# Side-chain choices in a minibinder for an SRPBCC family protein

Target, an SRPBCC family protein from Pseudomonadota: MKEAQVNREIAINRPIDEVWKVLAVDFDTAYEWMTLIPHSFAKEGKPVENASVEGRVCVLTNKGPSGLVADETITRFDEKNYELDVSVETKNSPPGFPVKKSLSQFKLSPSVGGGTTVNFTANMELNALGGVLSPVVKKMTGSQFEQMLKDLKIYMEKGGHLAKGAVA

Starting minibinder, 87 residues: SKKLEKKLIRLIRKKFKKSDPKEVDKLISFVERKAGIMSPEKAKDFLEAGIEVVEAVKGLSVKAVLFFFMFIFIMGNQEDLEPDDDN

Predicted structure:
């Protein structure tokens, strides 16, 4: 079994509880802020304690839920320490797709100048081809996770979450 | 992007000059088709990643490299493959 880890971090100029709500509490509406996924929806099942949903399915291509998806299960939801662990399994992938499973870990903390630091780590299980070409896999997935964090920053700093939840 | 595409095709032909020409043509055809349908920014990213793969491979078959290019395309564009892409 071959493994790869990617870590990325971003500062968002919004209060930590607002970032946590978008990222972790409203977990299944990720399509609203992630530019790299056309759609997402909640999985049916029993959430871990305090989580609002068991997990989500992120549709990764234009083929919809029958195409390539990330099947994501929340395995840790720690609202006191702002830690979210997500088990990710790739479904409907073509043969040779190098990443099959991963553990995604988010940790929020206060930024030095105010706002919120979002730290993201992906621990990926790679097939043999992915292992041989792991530097390329890490570079590509790292760029995509960096884009994900930038999307969250842009969405939240422009008040996208406030427009959606005007009564909150 | 056209410059990067020509560079990648040249590297593919050089790296795989002793490989089955039909398999090399499949890889090149994939590159040409996908680069031609992407935005300039995404095509640049795809082609640069492809160049890195070809430069890094040692002992991998052309078919294995094609599968990796399929991965690069899917991840970079959020688009599924066409039926002929994996033939």
């Amino acid at each position: 079994m071959k493994e790869a880890q990617v870590n990325r971090e971003i500062a968002i100029n919004r209060p930590i509880d607002e970032v946590w709500k978008v990222l972790a509490v409203d977990f299944d509406t990720a399509y609203e802020w992630m530019t790299l996924i056309p759609h997402s929806f909640a999985k049916e099942g029993k959430p871990v304690e305090n989580a609002s949903v068991e997990g989500r399915v992120c549709v990764l291509t234009n083929k919809g839920p029958s195409g390539l998806v990330a099947d994501e299960t929340i395995t840790r939801f720690d609202e006191k320490n702002y830690e979210l662990d997500v088990s990710v399994e790739t479904k409907n992938s073509p043969p040779g797709f190098p990443v099959k499973k991963s553990l995604s870990q988010f940790k929020l903390s206060p930024s030095v100048g105010g706002g919120t630091t979002v730290n993201f780590t992906a621990n990926m299980e790679l097939n043999a081809l992915g292992g041989v070409l792991s530097p390329v896999v890490k570079k590509m997935t790292g760029s995509q996770f960096e884009q994900m964090l930038k999307d969250l920053k842009i969405y939240m700093e422009k008040g996208g979450h406030l427009a959606k939840g005007a009564v909150a | 992007s056209k410059k990067l595409e020509k560079k990648l095709i040249r590297l593919i032909r050089k790296k795989f000059k002793k490989s089955d020409p039909k398999e090399v043509d499949k890889l090149i055809s994939f590159v040409e088709r996908k680069a031609g349908i992407m935005s300039p920014e995404k095509a640049k990213d795809f082609l640069e990643a492809g160049i890195e793969v070809v430069e890094a491979v040692k002992g991998l078959s052309v078919k294995a490299v094609l599968f990796f290019f399929m991965f690069i395309f899917i991840m970079g564009n959020q688009e599924d493959l066409e039926p002929d892409d994996d033939n």

The target site combined a largely hydrophobic helical surface from Leu129 to Gln144, a proline-rich loop from Pro94 to Pro98, and a polar loop around Thr61. The binder met it with helices 3 and 4 and the loop following each.

All structures and outcomes here were computed rather than measured, by predicting each complex and assessing its interface. Each mutant was made from, and compared with, the best design so far.

## 1. p.Val53Phe/p.Phe67Leu/p.Phe71Leu

Binder Val53 rested on target Val136, Phe67 grazed target Pro95 and Leu129, and Phe71 lay against target Phe97, Pro98 and Met140. The mutant was predicted to destabilize the complex. No reliable binding geometry emerged, and no single mutation could be blamed.

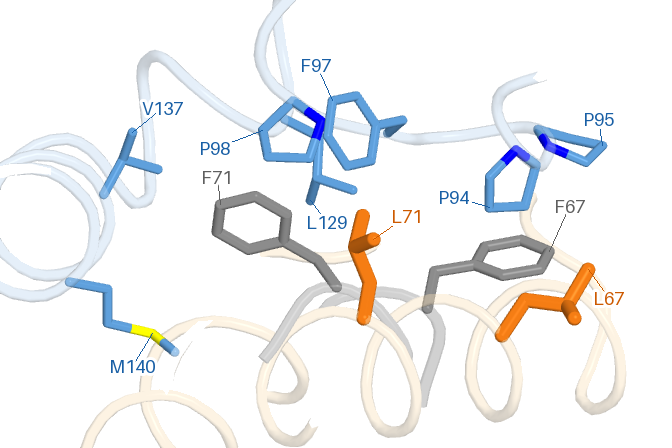
Mutations p.Phe71Leu/p.Phe67Leu near target Pro95, Phe97 and Pro98, with old side chains gray, new ones orange and target residues blue. The close-ups each come from a single predicted structure, whose polar contacts are dashed; the text counts only contacts that most of the models share.

## 2. p.Ile72Arg

Ile72, in binder helix 4, contacted target Met140. Arginine was expected to hurt. Its placement was uncertain, but a charged group probably suited the nonpolar methionine poorly.

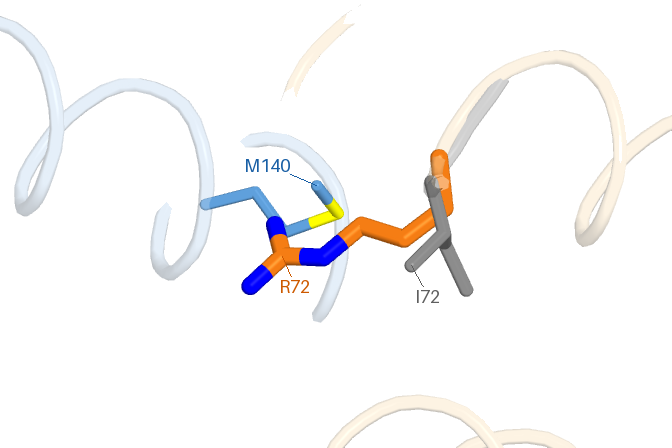
Mutation p.Ile72Arg beside target Met140, overlaid on the earlier pose.

## 3. p.Phe71Tyr/p.Met75Gln

Binder Phe71 and Met75 shared target Phe97, and Met75 also met target Gln144 through packing and a backbone hydrogen bond. The pair was predicted to be damaging. Both mutations added polarity near a hydrophobic patch, although the model was too uncertain to establish a cause.

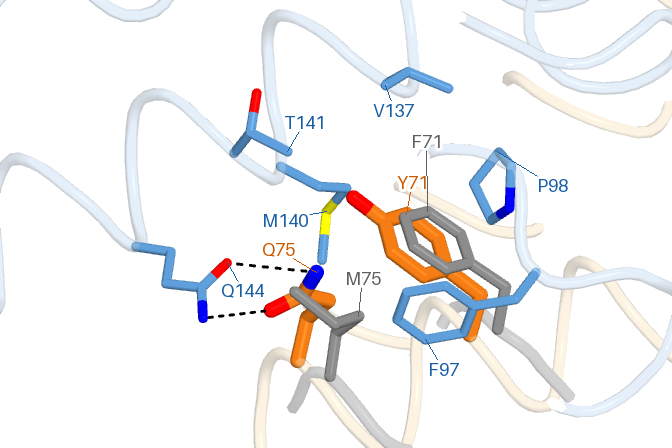
Mutations p.Phe71Tyr/p.Met75Gln near target Phe97, Pro98 and Gln144.

## 4. p.Leu60Tyr

Binder Leu60, in the loop after helix 3, touched target Val132 and Leu133. Tyrosine was predicted to stabilize the complex greatly and was carried forward.

Tyr60 lay against target Leu129 and Val132, where its broad ring may have covered the surface better. Elsewhere, binder Leu81 gained a backbone hydrogen bond to target Lys63, while Gln78 lost its bond to target Asn62. Binder Glu52 and Phe71 stopped packing against target Lys139 and Met140, respectively.

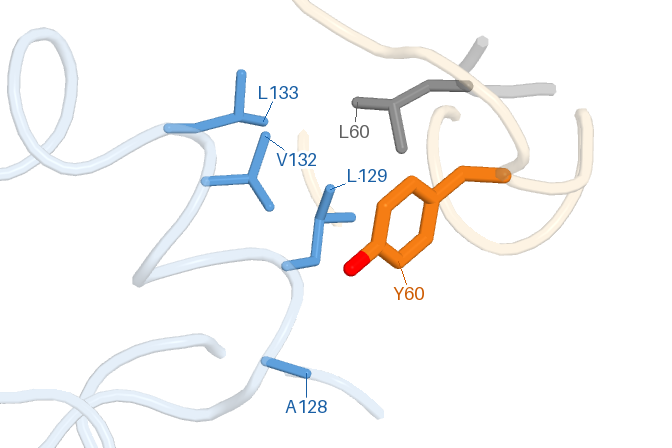
Mutation p.Leu60Tyr near target Leu129, Val132 and Leu133.

## 5. p.Ala49Asn

Ala49, in binder helix 3, scarcely reached target Val136. Asparagine was expected to help, and it joined the best design so far. Asn49 contacted target Val136 and Met140 and hydrogen-bonded to Lys139. Its greater reach and polar tip probably suited this mixed nonpolar and charged surface.

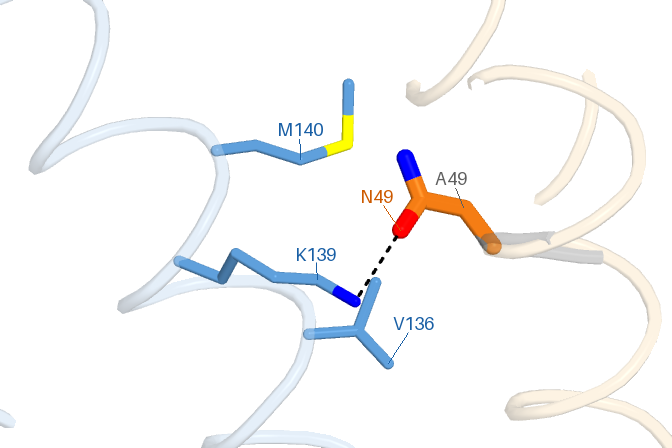
Mutation p.Ala49Asn near target Val136, Lys139 and Met140.

## 6. p.Val57Met/p.Asp80Glu/p.Glu82Tyr

In the binder's loops, Val57 touched target Leu133, Asp80 engaged target Thr61, Lys63 and the Leu68 backbone, and Glu82 had no steady partner. The mutant was predicted to be highly damaging. It could not be placed reliably, leaving the cause unresolved.

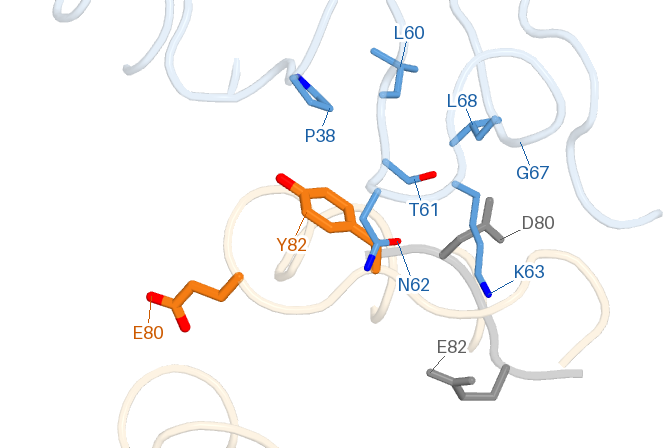
Mutations p.Asp80Glu/p.Glu82Tyr near target Thr61, Lys63 and Leu68, overlaid on the earlier pose.

## 7. p.Phe71Asp/p.Met75Tyr

Binder Phe71 now sat against target Phe97, Pro98 and Val137, and Met75 against target Phe97 and Gln144. These mutations were predicted to destabilize the complex severely. No dependable arrangement emerged. Burying aspartate's charge among hydrophobic groups was a plausible cost, though Tyr75 may have contributed.

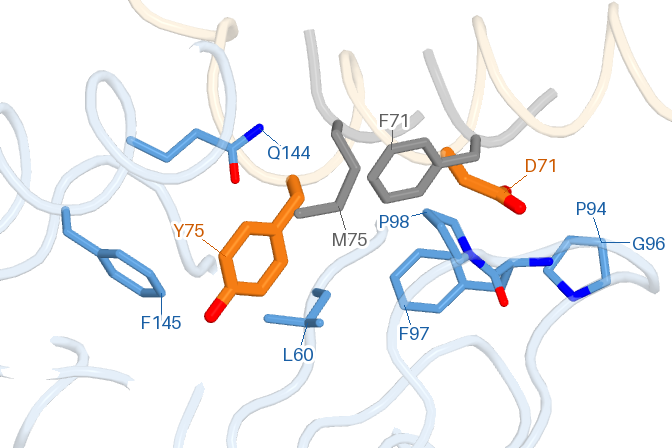
Mutations p.Phe71Asp/p.Met75Tyr near target Phe97, Pro98 and Gln144.

## 8. p.Ala56Ile/p.Ile74Met

Ala56, in binder helix 3, brushed target Val132 and Leu133, while Ile74, in helix 4, touched target Pro94. The pair was predicted to be advantageous, and both were kept.

Ile56 packed against target Leu133, and Met74 reached target Leu68 as well as Pro94. Binder Gln78 regained its backbone bond to target Asn62, while Val57 eased away from target Leu133. Added hydrophobic reach probably helped, but neither mutation was tested alone.

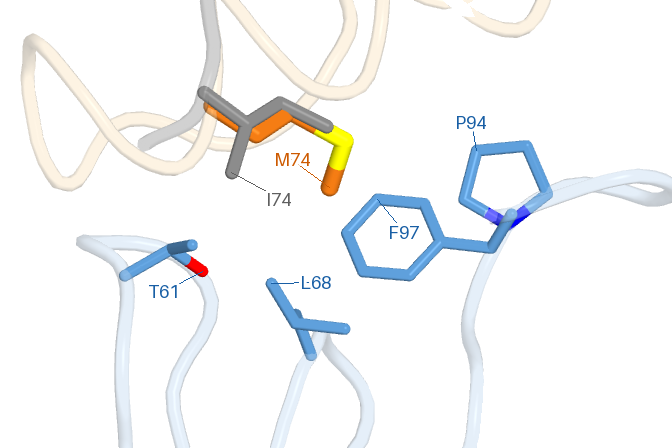
Mutation p.Ile74Met near target Leu68 and Pro94.

## 9. p.Val65Ser/p.Ile72Lys/p.Glu79Ser

Binder Ile72 rested on target Met140, whereas Val65 only skimmed target Leu129, and Glu79 target Thr61 and Asn62. The combination was expected to hurt badly. Its geometry was unreliable, but as in mutant 2, positive charge beside Met140 was a possible cause.

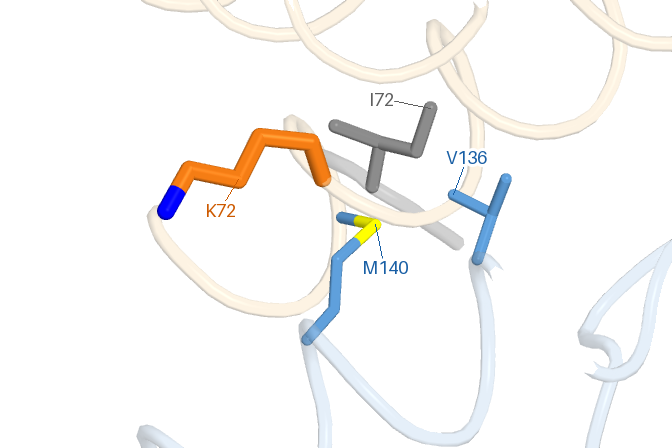
Mutation p.Ile72Lys near target Val136 and Met140.

## 10. p.Val57Leu

Binder Val57 lightly touched target Leu129 and Leu133. Leucine was predicted to destabilize the complex. It kept only a glancing contact with Leu129, a difference too small to explain the result clearly.

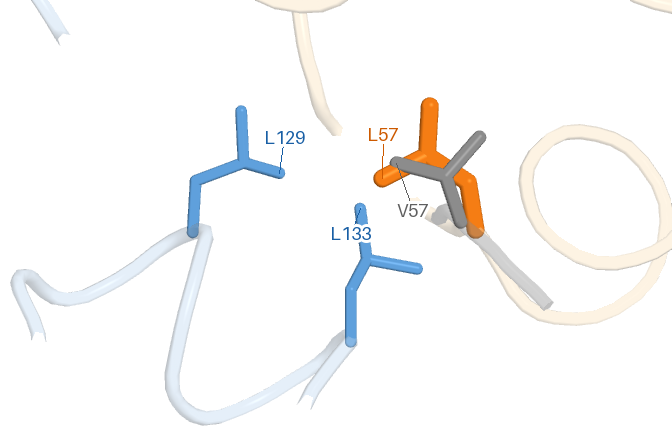
Mutation p.Val57Leu near target Leu129 and Leu133.

## 11. p.Val57Trp/p.Tyr60Trp/p.Glu79Asn

Binder Tyr60 covered target Leu129 and Val132, while binder Val57 and Glu79 made marginal contacts. The mutant was predicted to be very damaging.

Trp57 spanned target Leu129, Val132 and Leu133, and Asn79 hydrogen-bonded to the target Thr35 backbone, but Trp60 had no steady contact. Helix 4 traded partners, with Met74 leaving target Pro94 for Phe97 and Met75 leaving Phe97 for Met140. The bulky rings may have shifted the binder unfavorably.

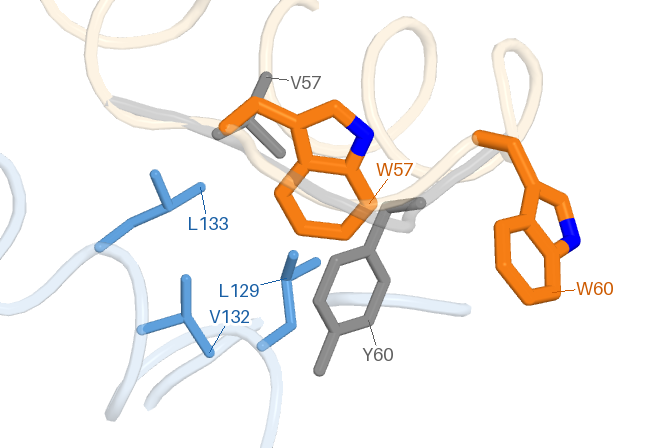
Mutations p.Tyr60Trp/p.Val57Trp near target Leu129, Val132 and Leu133, with the old binder overlaid on the new pose.

## 12. p.Phe68Ile

Phe68, in binder helix 4, nestled among target Pro98, Leu129, Leu133, Val136 and Val137. Isoleucine was predicted to destabilize the complex greatly. No trustworthy placement resulted, but a smaller aliphatic side chain probably could not fill the ring's space.

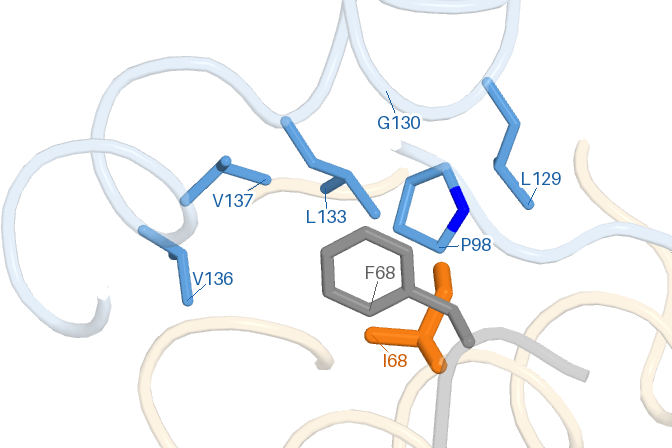
Mutation p.Phe68Ile near target Pro98, Leu133 and Val137.

## 13. p.Asn49Met/p.Met70Trp/p.Asp80Ser

Binder Asn49 hydrogen-bonded to target Lys139, Met70 grazed target Pro94, and Asp80 hydrogen-bonded to target Thr61, Asn62 and Leu68. These mutations were expected to hurt substantially.

Trp70 gained packing against target Pro94 and Phe97, but binder Met74 and Met75 lost those respective partners. Met49 kept its packing without the hydrogen bond, and Ser80 merely brushed Thr61. The lost polar bonds may have outweighed the added packing.

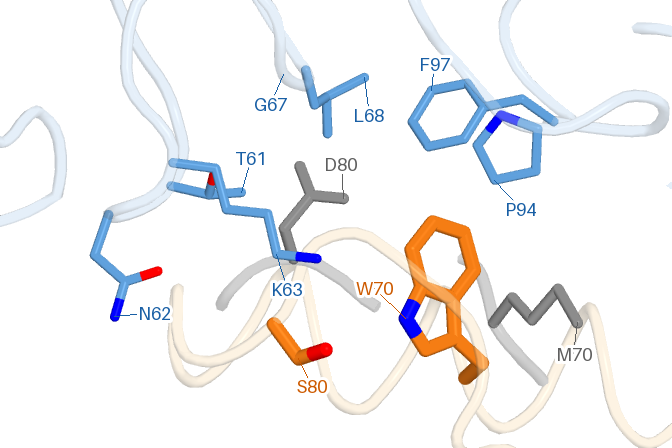
Mutations p.Asp80Ser/p.Met70Trp near target Thr61, Pro94 and Phe97.

## 14. p.Asn49Ile/p.Gln78Asn

Binder Asn49 engaged target Val136, Lys139 and Met140, while Gln78 touched target Leu36 and shared a backbone bond with Asn62. The pair was predicted to be damaging. Ile49 retained only Met140, and Asn78 traded its contacts for a hydrogen bond to the Leu36 backbone. Either change could have been responsible.

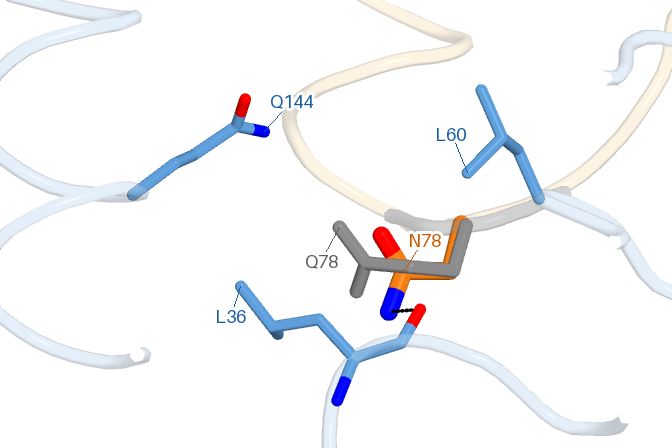
Mutation p.Gln78Asn near target Leu36, Leu60 and Gln144.

## 15. p.Ile56Leu/p.Phe68Leu/p.Glu79Asp

Binder Ile56 touched target Leu133, Phe68 bridged target Pro98 and the helical surface, and Glu79 skimmed the target's polar loop. The mutant was predicted to destabilize the complex severely. Its structure was uncertain, but mutant 12 made loss of the Phe68 ring the leading suspect.

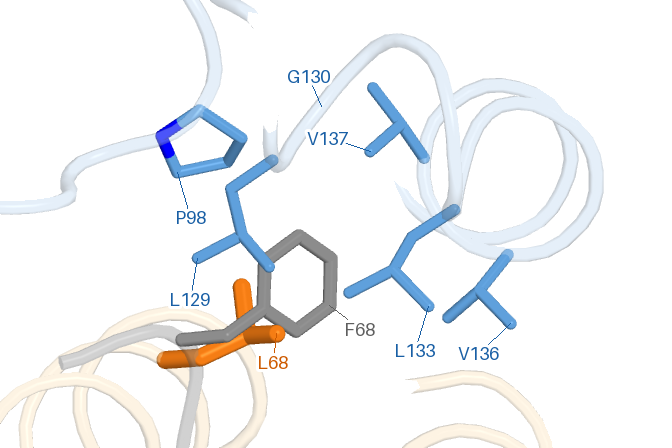
Mutation p.Phe68Leu near target Pro98, Leu133 and Val137.

## 16. p.Val53Glu/p.Val57Ile/p.Tyr60Val

Binder Val53 lay against target Leu133 and Val136, Val57 grazed target Leu129 and Leu133, and Tyr60 covered target Leu129 and Val132. The combination was expected to hurt greatly. Without a reliable model, charge on a nonpolar surface and loss of the tyrosine ring remained possible explanations.

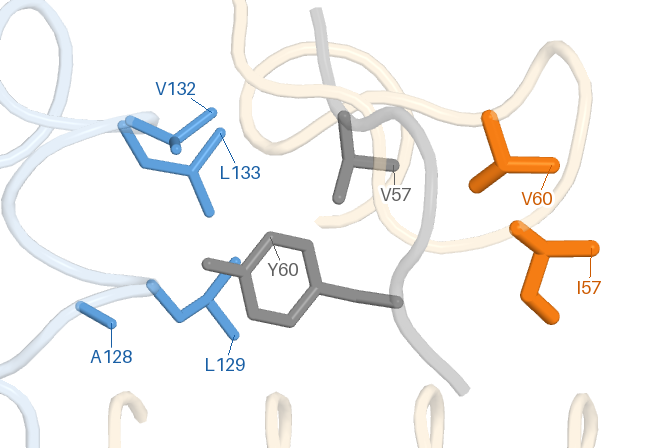
Mutations p.Tyr60Val/p.Val57Ile near target Leu129, Val132 and Leu133, overlaid on the earlier pose.

## 17. p.Asp80Glu

Binder Asp80 touched target Lys63 and hydrogen-bonded to Thr61, Asn62 and Leu68. Glutamate was predicted to be tolerated, with essentially no change, so aspartate stayed. Glu80 preserved these contacts and added target Gly67, suggesting that the carboxylate mattered more than its reach. Mutant 6 therefore probably suffered from its other mutations, although its background differed.

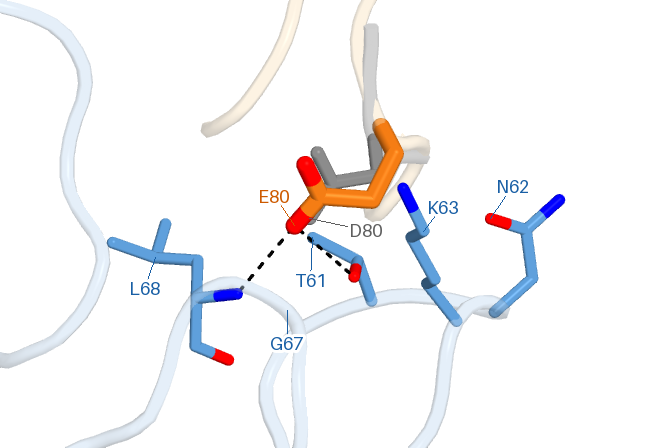
Mutation p.Asp80Glu near target Thr61, Lys63, Gly67 and Leu68.

## 18. p.Val53Ala/p.Phe67Asn/p.Met75Arg

Binder Val53 contacted target Leu133 and Val136, Phe67 rested on target Pro95, and Met75 met target Phe97 and Gln144. The mutant was predicted to stabilize the complex, and all three mutations were kept.

Ala53 retained Leu133, and Asn67 hydrogen-bonded to the Pro95 backbone. Arg75 preserved methionine's contacts and added a hydrogen bond to Gln144. Binder Tyr60 also reached target Ala128, while binder Gln78 and Asp80 lost their backbone bonds to target Asn62. The new polar bonds may explain the gain, but no mutation was isolated.

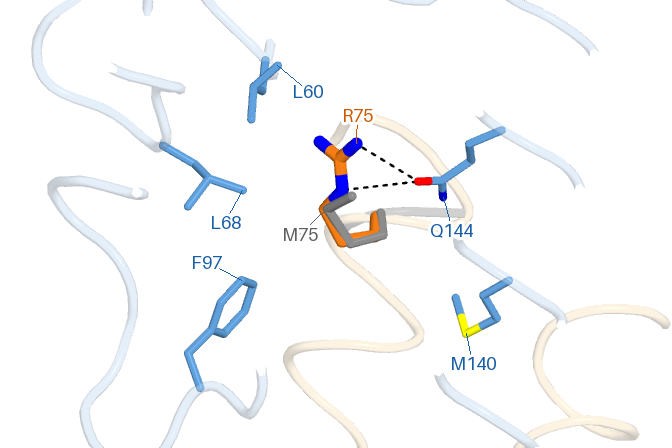
Mutation p.Met75Arg near target Phe97, Met140 and Gln144.

## The resulting design

Mutant 18 was the overall best: SKKLEKKLIRLIRKKFKKSDPKEVDKLISFVERKAGIMSPEKAKDFLENGIEAVEIVKGYSVKAVLNFFMFIFMRGNQEDLEPDDDN

It carried p.Ala49Asn/p.Val53Ala/p.Ala56Ile/p.Leu60Tyr/p.Phe67Asn/p.Ile74Met/p.Met75Arg. Together, these were predicted to stabilize the complex greatly relative to the start, with a confidently modelled interface.

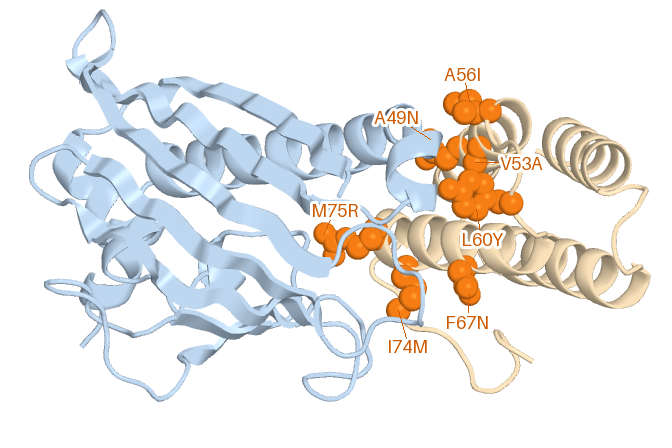
The final complex, with the target pale blue, the binder pale orange and side chains that differ from the start as orange spheres.

## What this target wants from a binder

The predictions favored a hydrophobic center on binder helix 4: aromatic Phe68 between the target's proline-rich loop and helical surface, nonpolar Ile72 against target Met140, and probably Phe71 against target Phe97, although it was never varied alone. Binder Tyr60 extended this surface over target Leu129 and Val132, and the binder pair Ile56 and Met74 added nonpolar reach.

Around that center, they favored hydrogen bonds, with asparagine at binder position 49 facing target Lys139 and either acidic residue at position 80 facing the polar loop. Binder Asn67 and Arg75 were favored as a set with the small Ala53.

The predictions argued against a smaller aliphatic residue at binder position 68, positive charge at 72 and leucine at 57. Less certainly, because other mutations accompanied them, they also disfavored acidic residues at 53 or 71, paired tryptophans at 57 and 60, and removal of the hydrogen bonds at 49 and 80.